# Nanobody mutations against a NifX-family protein

The target is a predicted Fe-Mo cluster-binding protein of the NifX family, from Eubacteriales.

Target sequence: MANDIYRVAVASSDGIVVNSHFGRAGKFYIYQISEEEELKLIEERKVVPVCEGGNHNDEKLNENLNRLKDCDFILASRIGDGAAFAASKKGIEGFEIPGIIEESILQLLKYIKLKKLFE

Starting nanobody: EVQLVESGGGLVQAGGSLRLSCAASGFTFSNAIMDWYRQAPGKQRVVVASILFNGITFYSNSVKGRFTISRDNAKNTVYLQMNSLKPEDTAVYYCAAEVINVGPFSTETYWGQGTQVTVSS

This is the structural model for those sequences.
């Protein structure tokens, strides 16, 4: 199935850099991106942090992932192994690509293109 | 000015090894995507290996298991270790850099001059 358009959830506190740990993020910036290197911010999506107050809650993790189920990818500065595995079971691939959001998205787009080319 | 300079090509017998190097300058190497392409006589240039800023690598099926791409960000250099070489690996090998532009959302590709690899039977 060829799909040239993707949705990416970016863990960011300021909408400029990928700077948030997935589990501590209170909001995600949702981008639509294309293989033609087009990028559009769709929305800021608020969530309850999974690790709020130092507590880990599997129900909050699952709820946050369900709120991101329309996304193909997650970009964060860090993603714990458990969260990454849970995301993958929902078809969401997580990446640790800190930096300026636009740079991180271009790296992700290259990954997508290479994965398709070498399949 | 962006410059990519390949080295390490030459003549080698089948089954042998070569290591190509590509020295880069004129751009921020640590967040560029680096590729090796090759062009055999009478054929189009095709990618054989790529390495992303975070070390993720890709290989064409024809070289997977035999070639290894790596990068040294401190030396602004990308390498291609070519083992178990076959006559069909004979080609000009090109280093390419995909440089990310922060202002406009885009990438730009730069090419080296190429280095000849010849594998004799």
């Amino acid at each position: 199935m060829a799909n040239d358009i993707y949705r990416v959830a970016v863990a960011s506190s300021d909408g400029i850099v990928v700077n948030s740990h997935f589990g501590r993020a209170g909001k995600f910036y949702i981008y639509q991106i294309s293989e033609e290197e087009e990028l559009k911010l769709i929305e800021e999506r608020k969530v309850v942090p999974v690790c709020e107050g130092g507590n880990h809650n599997d129900e909050k993790l699952n709820e946050n992932l369900n709120r991101l189920k329309d996304c193909d990818f997650i970009l964060a500065s860090r993603i714990g192994d458990g969260a990454a595995f849970a995301a993958s079971k929902k078809g969401i691939e997580g990446f640790e690509i800190p930096g300026i959001i636009e740079e991180s998205i271009l790296q992700l787009l290259k990954y997508i293109k290479l994965k398709k080319l070498f399949e | 000015e962006v410059q990519l300079v390949e080295s390490g090509g030459g003549l080698v017998q089948a089954g042998g090894s070569l290591r190509l190097s590509c020295a880069a300058s004129g751009f921020t190497f640590s967040n560029a995507i680096m590729d090796w392409y090759r062009q055999a006589p009478g054929k189009q240039r095709v990618v054989v290996a790529s390495i992303l800023f975070n070390g993720i690598t890709f290989y064409s099926n024809s070289v997977k298991g035999r070639f290894t791409i790596s990068r040294d960000n401190a030396k602004n250099t990308v390498y291609l270790q070519m083992n178990s070489l076959k006559p069909e690996d004979t080609a000009v090998y090109y280093c390419a850099a995909e440089v990310i532009n922060v202002g406009p959302f885009s990438t730009e590709t730069y090419w080296g001059q190429g280095t000849q690899v010849t594998v004799s039977s």

The site centres on the target's helical stretch from E102 to F118, with neighbouring strand residues E37 to L39, F95 and E96. Numbering is sequential along each chain, and CDR1 to CDR3 are the nanobody's binding loops.

All structures and binding outcomes here are computed, not measured. Each design is made from, and compared with, the best so far, called the working design.

## I to P at position 33

In CDR1, I33 rests against target Q107 and K110. The binder carrying proline here is predicted to outperform the start, and becomes the working design. Proline keeps both contacts, and binder D35 gains a salt bridge to K110, although binder F105 leaves the target strand. Proline's restricted backbone may hold the loop in a favourable shape.

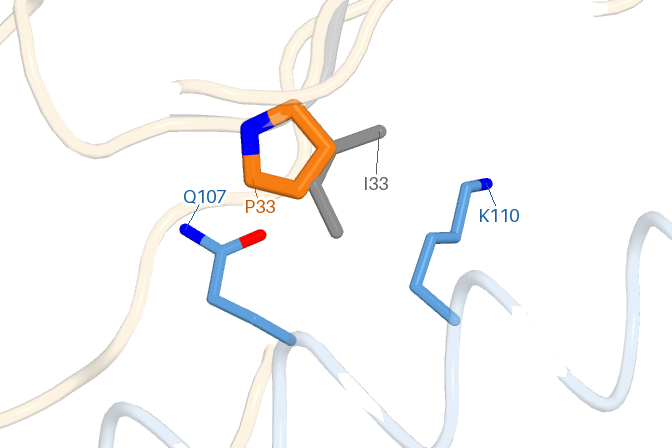
I to P at position 33, with the old side chain gray, the new one orange, and target Q107 and K110 blue. Throughout, dashed lines are the polar contacts of just the one model drawn; some don't hold up in repeat predictions, and the text doesn't count them.

## F to E at position 105

In CDR3, F105 now lies against target I100, E102 and E103. Predicted affinity after the mutation is greatly reduced, and it is set aside. No reliable bound arrangement emerges. Glutamate probably suffers twice, losing hydrophobic surface and bringing negative charge to an acidic patch.

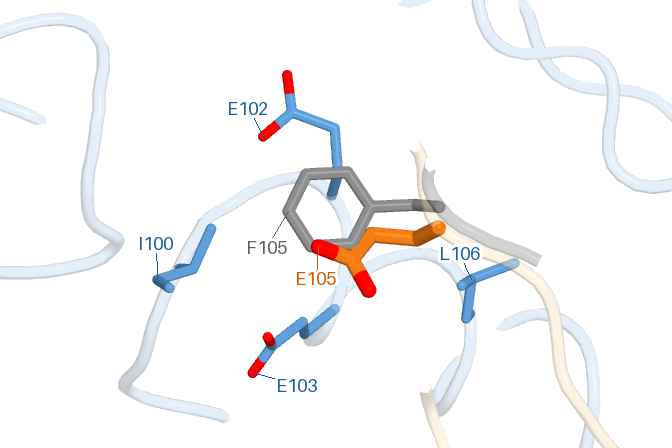
F to E at position 105, with target I100, E102, E103 and L106.

## N to T at position 31, P to E at position 104

Binder N31 makes a backbone hydrogen bond to target Q107, while P104 has no consistent partner. This variant's modelled binding surpasses the working design's, so both mutations carry forward. T31 only grazes Q107, and E104 only grazes target L106, but binder L52 and I56 gain packing against target L114 and Y111, respectively. The benefit may be indirect, and neither mutation can be credited alone.

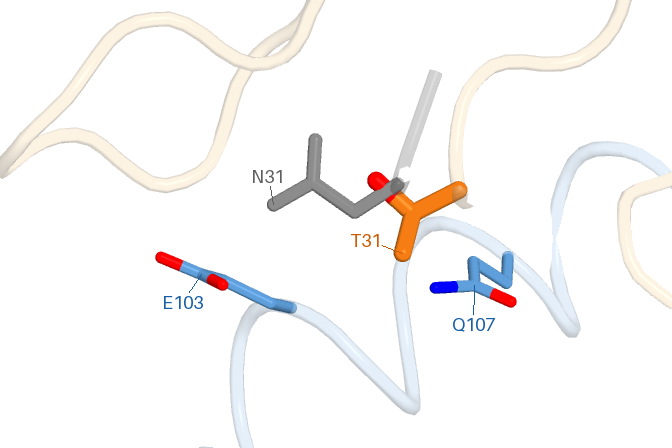
N to T at position 31, with target E103 and Q107.

## Y to W at position 59, S to W at position 106

Binder Y59 skims target F118, and S106 skims target E37 and L106. With two tryptophans, the binder is predicted to fall far below the working design, which stays. Both contacts remain marginal, and binder F105 loses target L109. The added bulk may disturb CDR3, but the contacts hardly explain so large a drop.

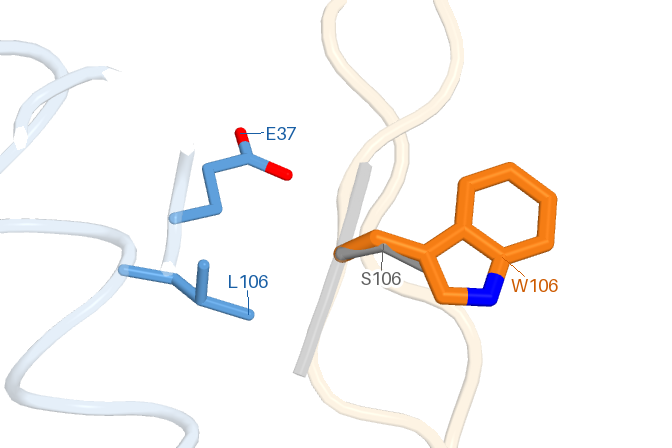
S to W at position 106, with target E37 and L106.

## S to R at position 50, T to R at position 107

Binder S50 touches target L114, while T107 hydrogen-bonds to target E37 and contacts L106. Computed affinity drops sharply, and neither mutation is kept. The complex cannot be modelled with confidence. Arginine may be too long for these close-fitting positions, and the target's nearby lysines could repel it.

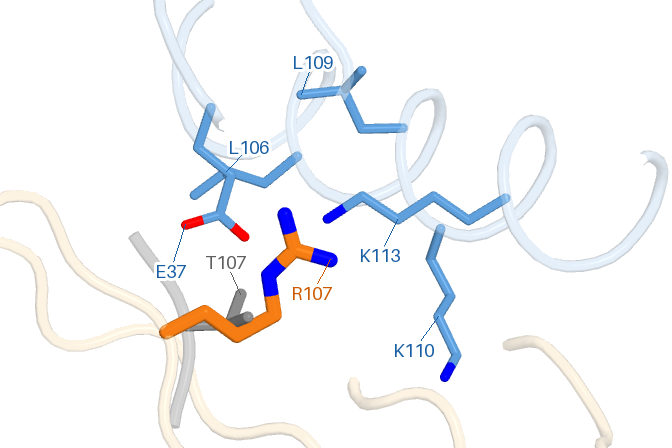
T to R at position 107, laid onto the earlier design's pose, with target E37, L106, K110 and K113.

## F to L at position 53, Y to F at position 59

In CDR2, F53 meets target I97 and Q107, and Y59 brushes F118. The variant's predicted binding is weaker, so the working design stands. L53 keeps Q107 but loses I97, while F59 remains peripheral. Leucine's shorter reach is a plausible cause, though the mutations are not separated.

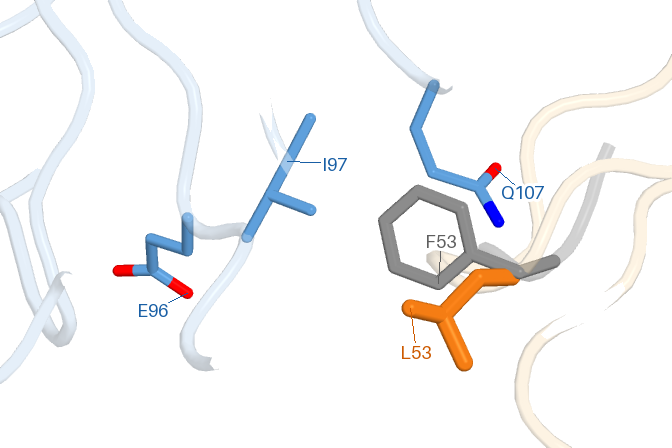
F to L at position 53, with target E96, I97 and Q107.

## P to I at position 33, E to Y at position 98

Binder P33 and E98 both contact target K110, with E98 forming a salt bridge. The binder carrying this pair is expected to bind far more weakly and is dropped. Both replacements still touch K110, but neutral tyrosine cannot form the salt bridge. That loss probably adds to the cost of giving up proline.

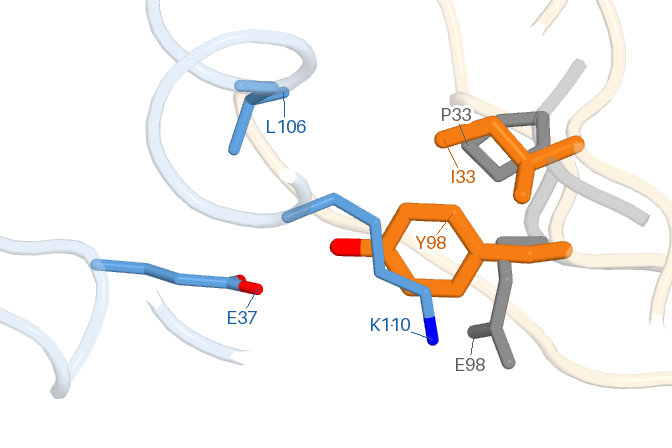
P to I at position 33 and E to Y at position 98, with target E37, L106 and K110.

## L to D at position 52, F to W at position 58

Binder L52 and F58 share target Y111 and L114, and F58 also reaches K115 and F118. Predicted affinity is much lower, leaving the working design in place. No dependable pose is found. Burying aspartate against hydrophobic residues is probably costly, and tryptophan may crowd the helix.

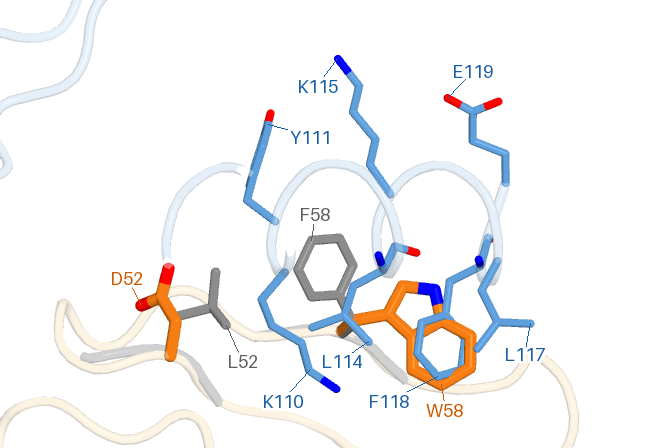
L to D at position 52 and F to W at position 58, laid onto the earlier design's pose, with target Y111, L114, K115 and F118.

## F to M at position 105, S to K at position 106

Binder F105 now spans target E37 to L39, E102, I105, L106 and L109, while S106 lightly touches E37 and L106. The variant's modelled binding roughly parallels that of the working design, which is retained. M105 contacts just target E102, E103 and L106. Binder K106 forms a salt bridge with target E38 and hydrogen-bonds to the backbone of E36 and E37. These bonds may offset lost packing, or methionine may simply suffice.

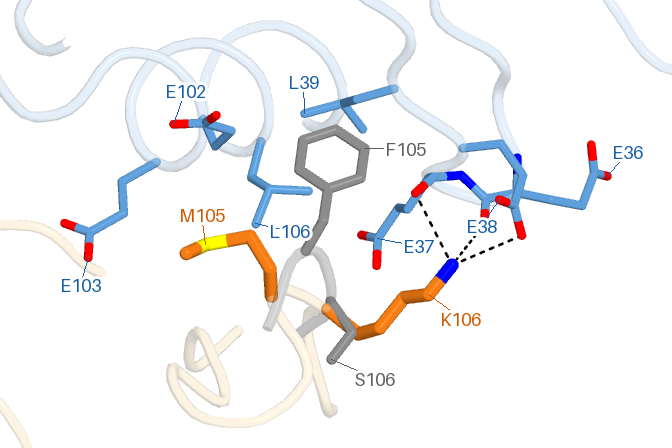
F to M at position 105 and S to K at position 106, with target E36 to L39, E102, E103 and L106.

## Y to L at position 59

Binder Y59 just reaches target F118. With leucine, the binder is predicted to roughly match the working design, so tyrosine stays. L59 makes the same glancing contact, suggesting that this position needs no aromatic ring.

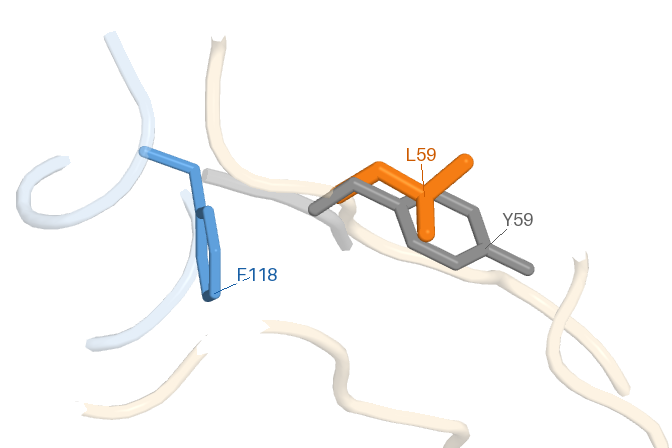
Y to L at position 59, with target F118.

## L to I at position 52, G to E at position 103

Binder L52 sits against target Y111 and L114, while G103 makes no lasting contact. Predicted affinity improves greatly, and this becomes the working design. I52 keeps only Y111, and the binder's new E103 has no steady partner. Elsewhere, binder T31 gains a hydrogen bond and packing with the target's E103, and F53 reaches target F95. The loops may settle into a better fit, but either mutation could be responsible.

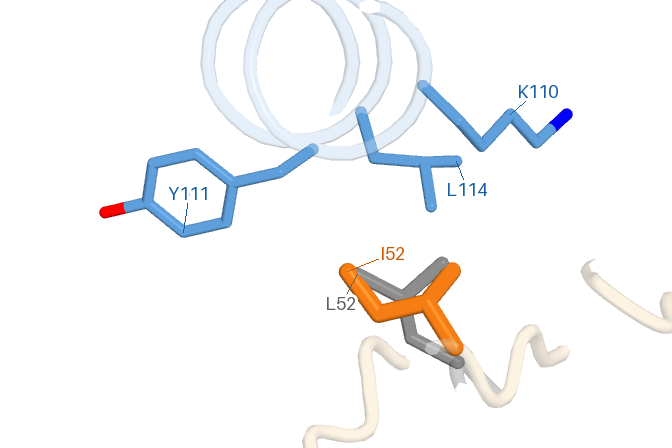
L to I at position 52, with target K110, Y111 and L114.

## V to M at position 99

Binder V99 has no stable contact with the target. The variant's computed binding is about level with the working design's, and valine stays. Methionine finds no partner either, which probably explains the tolerance. Binder T31 loses target E103 at no evident cost.

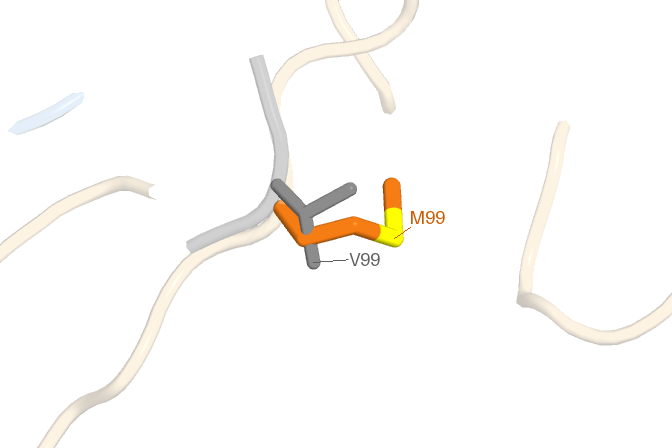
V to M at position 99, with no target residue close enough to draw.

## N to H at position 54, F to L at position 58

Binder N54 hydrogen-bonds to the backbone of target E96, and F58 covers target Y111, L114, K115 and F118. This design is predicted to underperform the working design and is not kept. H54 preserves the bond and adds packing, but L58 loses Y111 and K115. Reduced coverage of the helix is the likelier cause, though histidine may contribute.

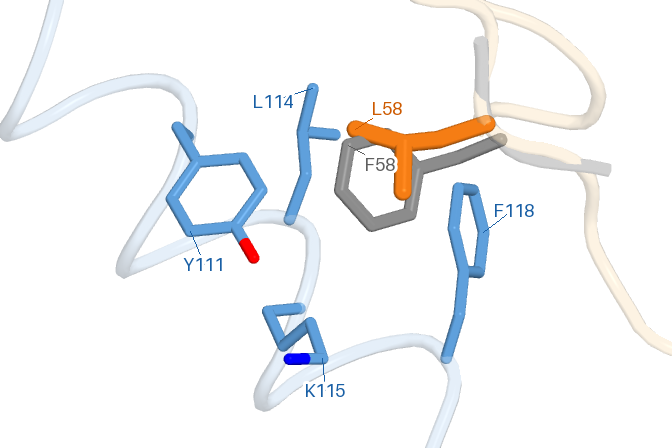
F to L at position 58, with target Y111, L114, K115 and F118.

## T to N at position 31

Binder T31 touches and hydrogen-bonds to target E103. Expected affinity is essentially unchanged, and threonine stays. Asparagine also makes the bond, so either small polar residue seems adequate. This hints that position 104 mattered in the earlier paired gain, although the surrounding sequence now differs.

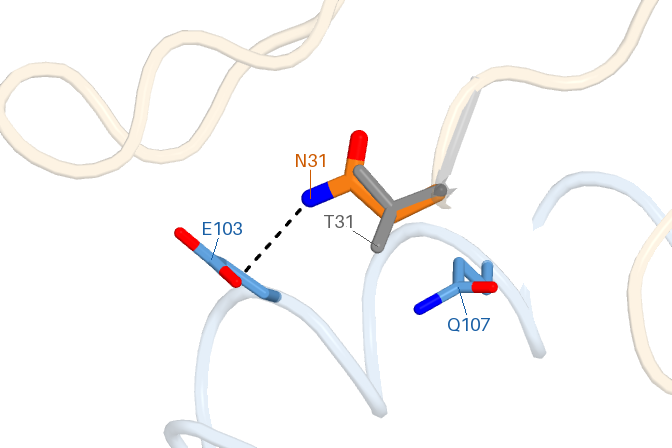
T to N at position 31, with target E103 and Q107.

## P to I at position 33, V to T at position 102

Binder P33 contacts target K110, and V102 contacts target E103. The variant's predicted binding falls far short, and both mutations are discarded. I33 retains K110 and T102 touches target E102 and E103, but binder D35 loses its salt bridge and T31 its hydrogen bond. This fits a loop-shaping role for proline, without excluding a cost from threonine.

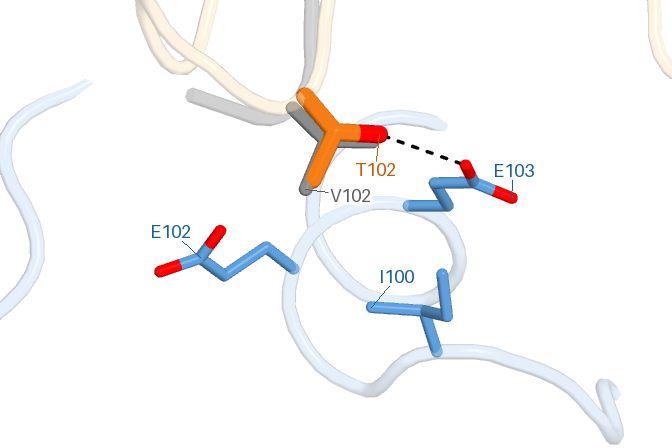
V to T at position 102, with target I100, E102 and E103.

## T to N at position 31, F to I at position 105

Binder T31 hydrogen-bonds to target E103, while F105 bridges the target's strand and helix. The binder carrying both mutations is predicted to bind about as well as the working design, which remains. N31 keeps the bond, whereas binder I105 contacts only target E102. Hydrophobic character may therefore matter more here than breadth of contact.

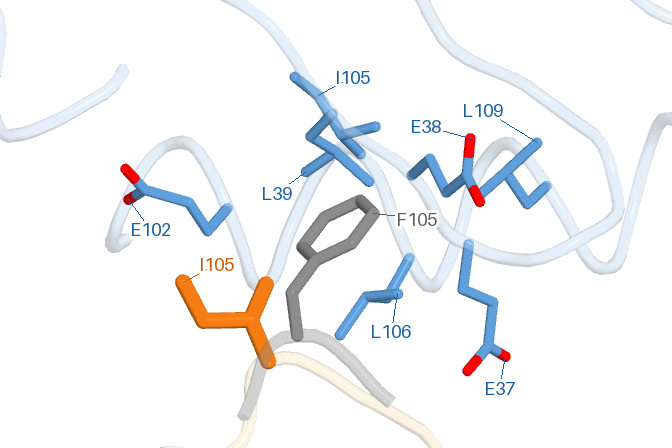
F to I at position 105, with target E37 to L39, E102, I105, L106 and L109.

## The final design and what the target favours

Best design overall: EVQLVESGGGLVQAGGSLRLSCAASGFTFSTAPMDWYRQAPGKQRVVVASIIFNGITFYSNSVKGRFTISRDNAKNTVYLQMNSLKPEDTAVYYCAAEVINVEEFSTETYWGQGTQVTVSS

It differs from the start by T31, P33, I52, E103 and E104, and is predicted to bind far better, with a confidently modelled interface.

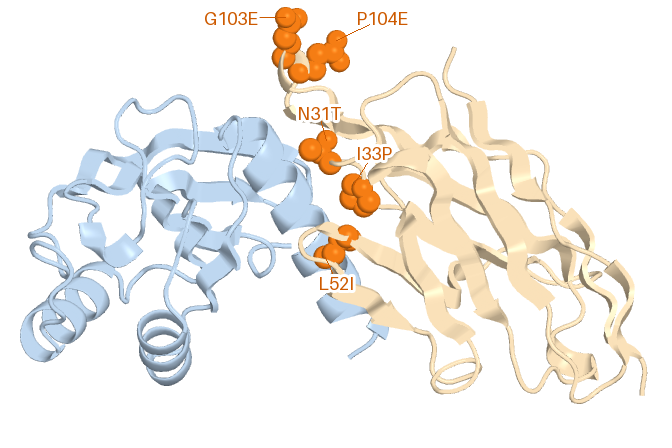
The final complex, with the target pale blue, the binder pale orange, and side chains that differ from the start as orange spheres.

The predictions favour hydrophobic coverage from CDR2: binder I52 against target Y111, an aromatic F53 reaching F95 and I97, and F58 along the helix from Y111 to F118. Around target K110, they favour proline at binder position 33 and acidic side chains at 35 and 98.

In CDR3, they favour a hydrophobic residue at 105, where methionine and isoleucine are tolerated in paired mutations, and a compact T107 hydrogen-bonding to target E37. Binder positions 31, 59 and 99 allow some variation.

The predictions argue against glutamate at 105. With less certainty, because the mutations come in pairs, they also disfavour aspartate at 52, leucine at 53 or 58, arginine at 50 or 107, and tryptophan at 58, 59 or 106.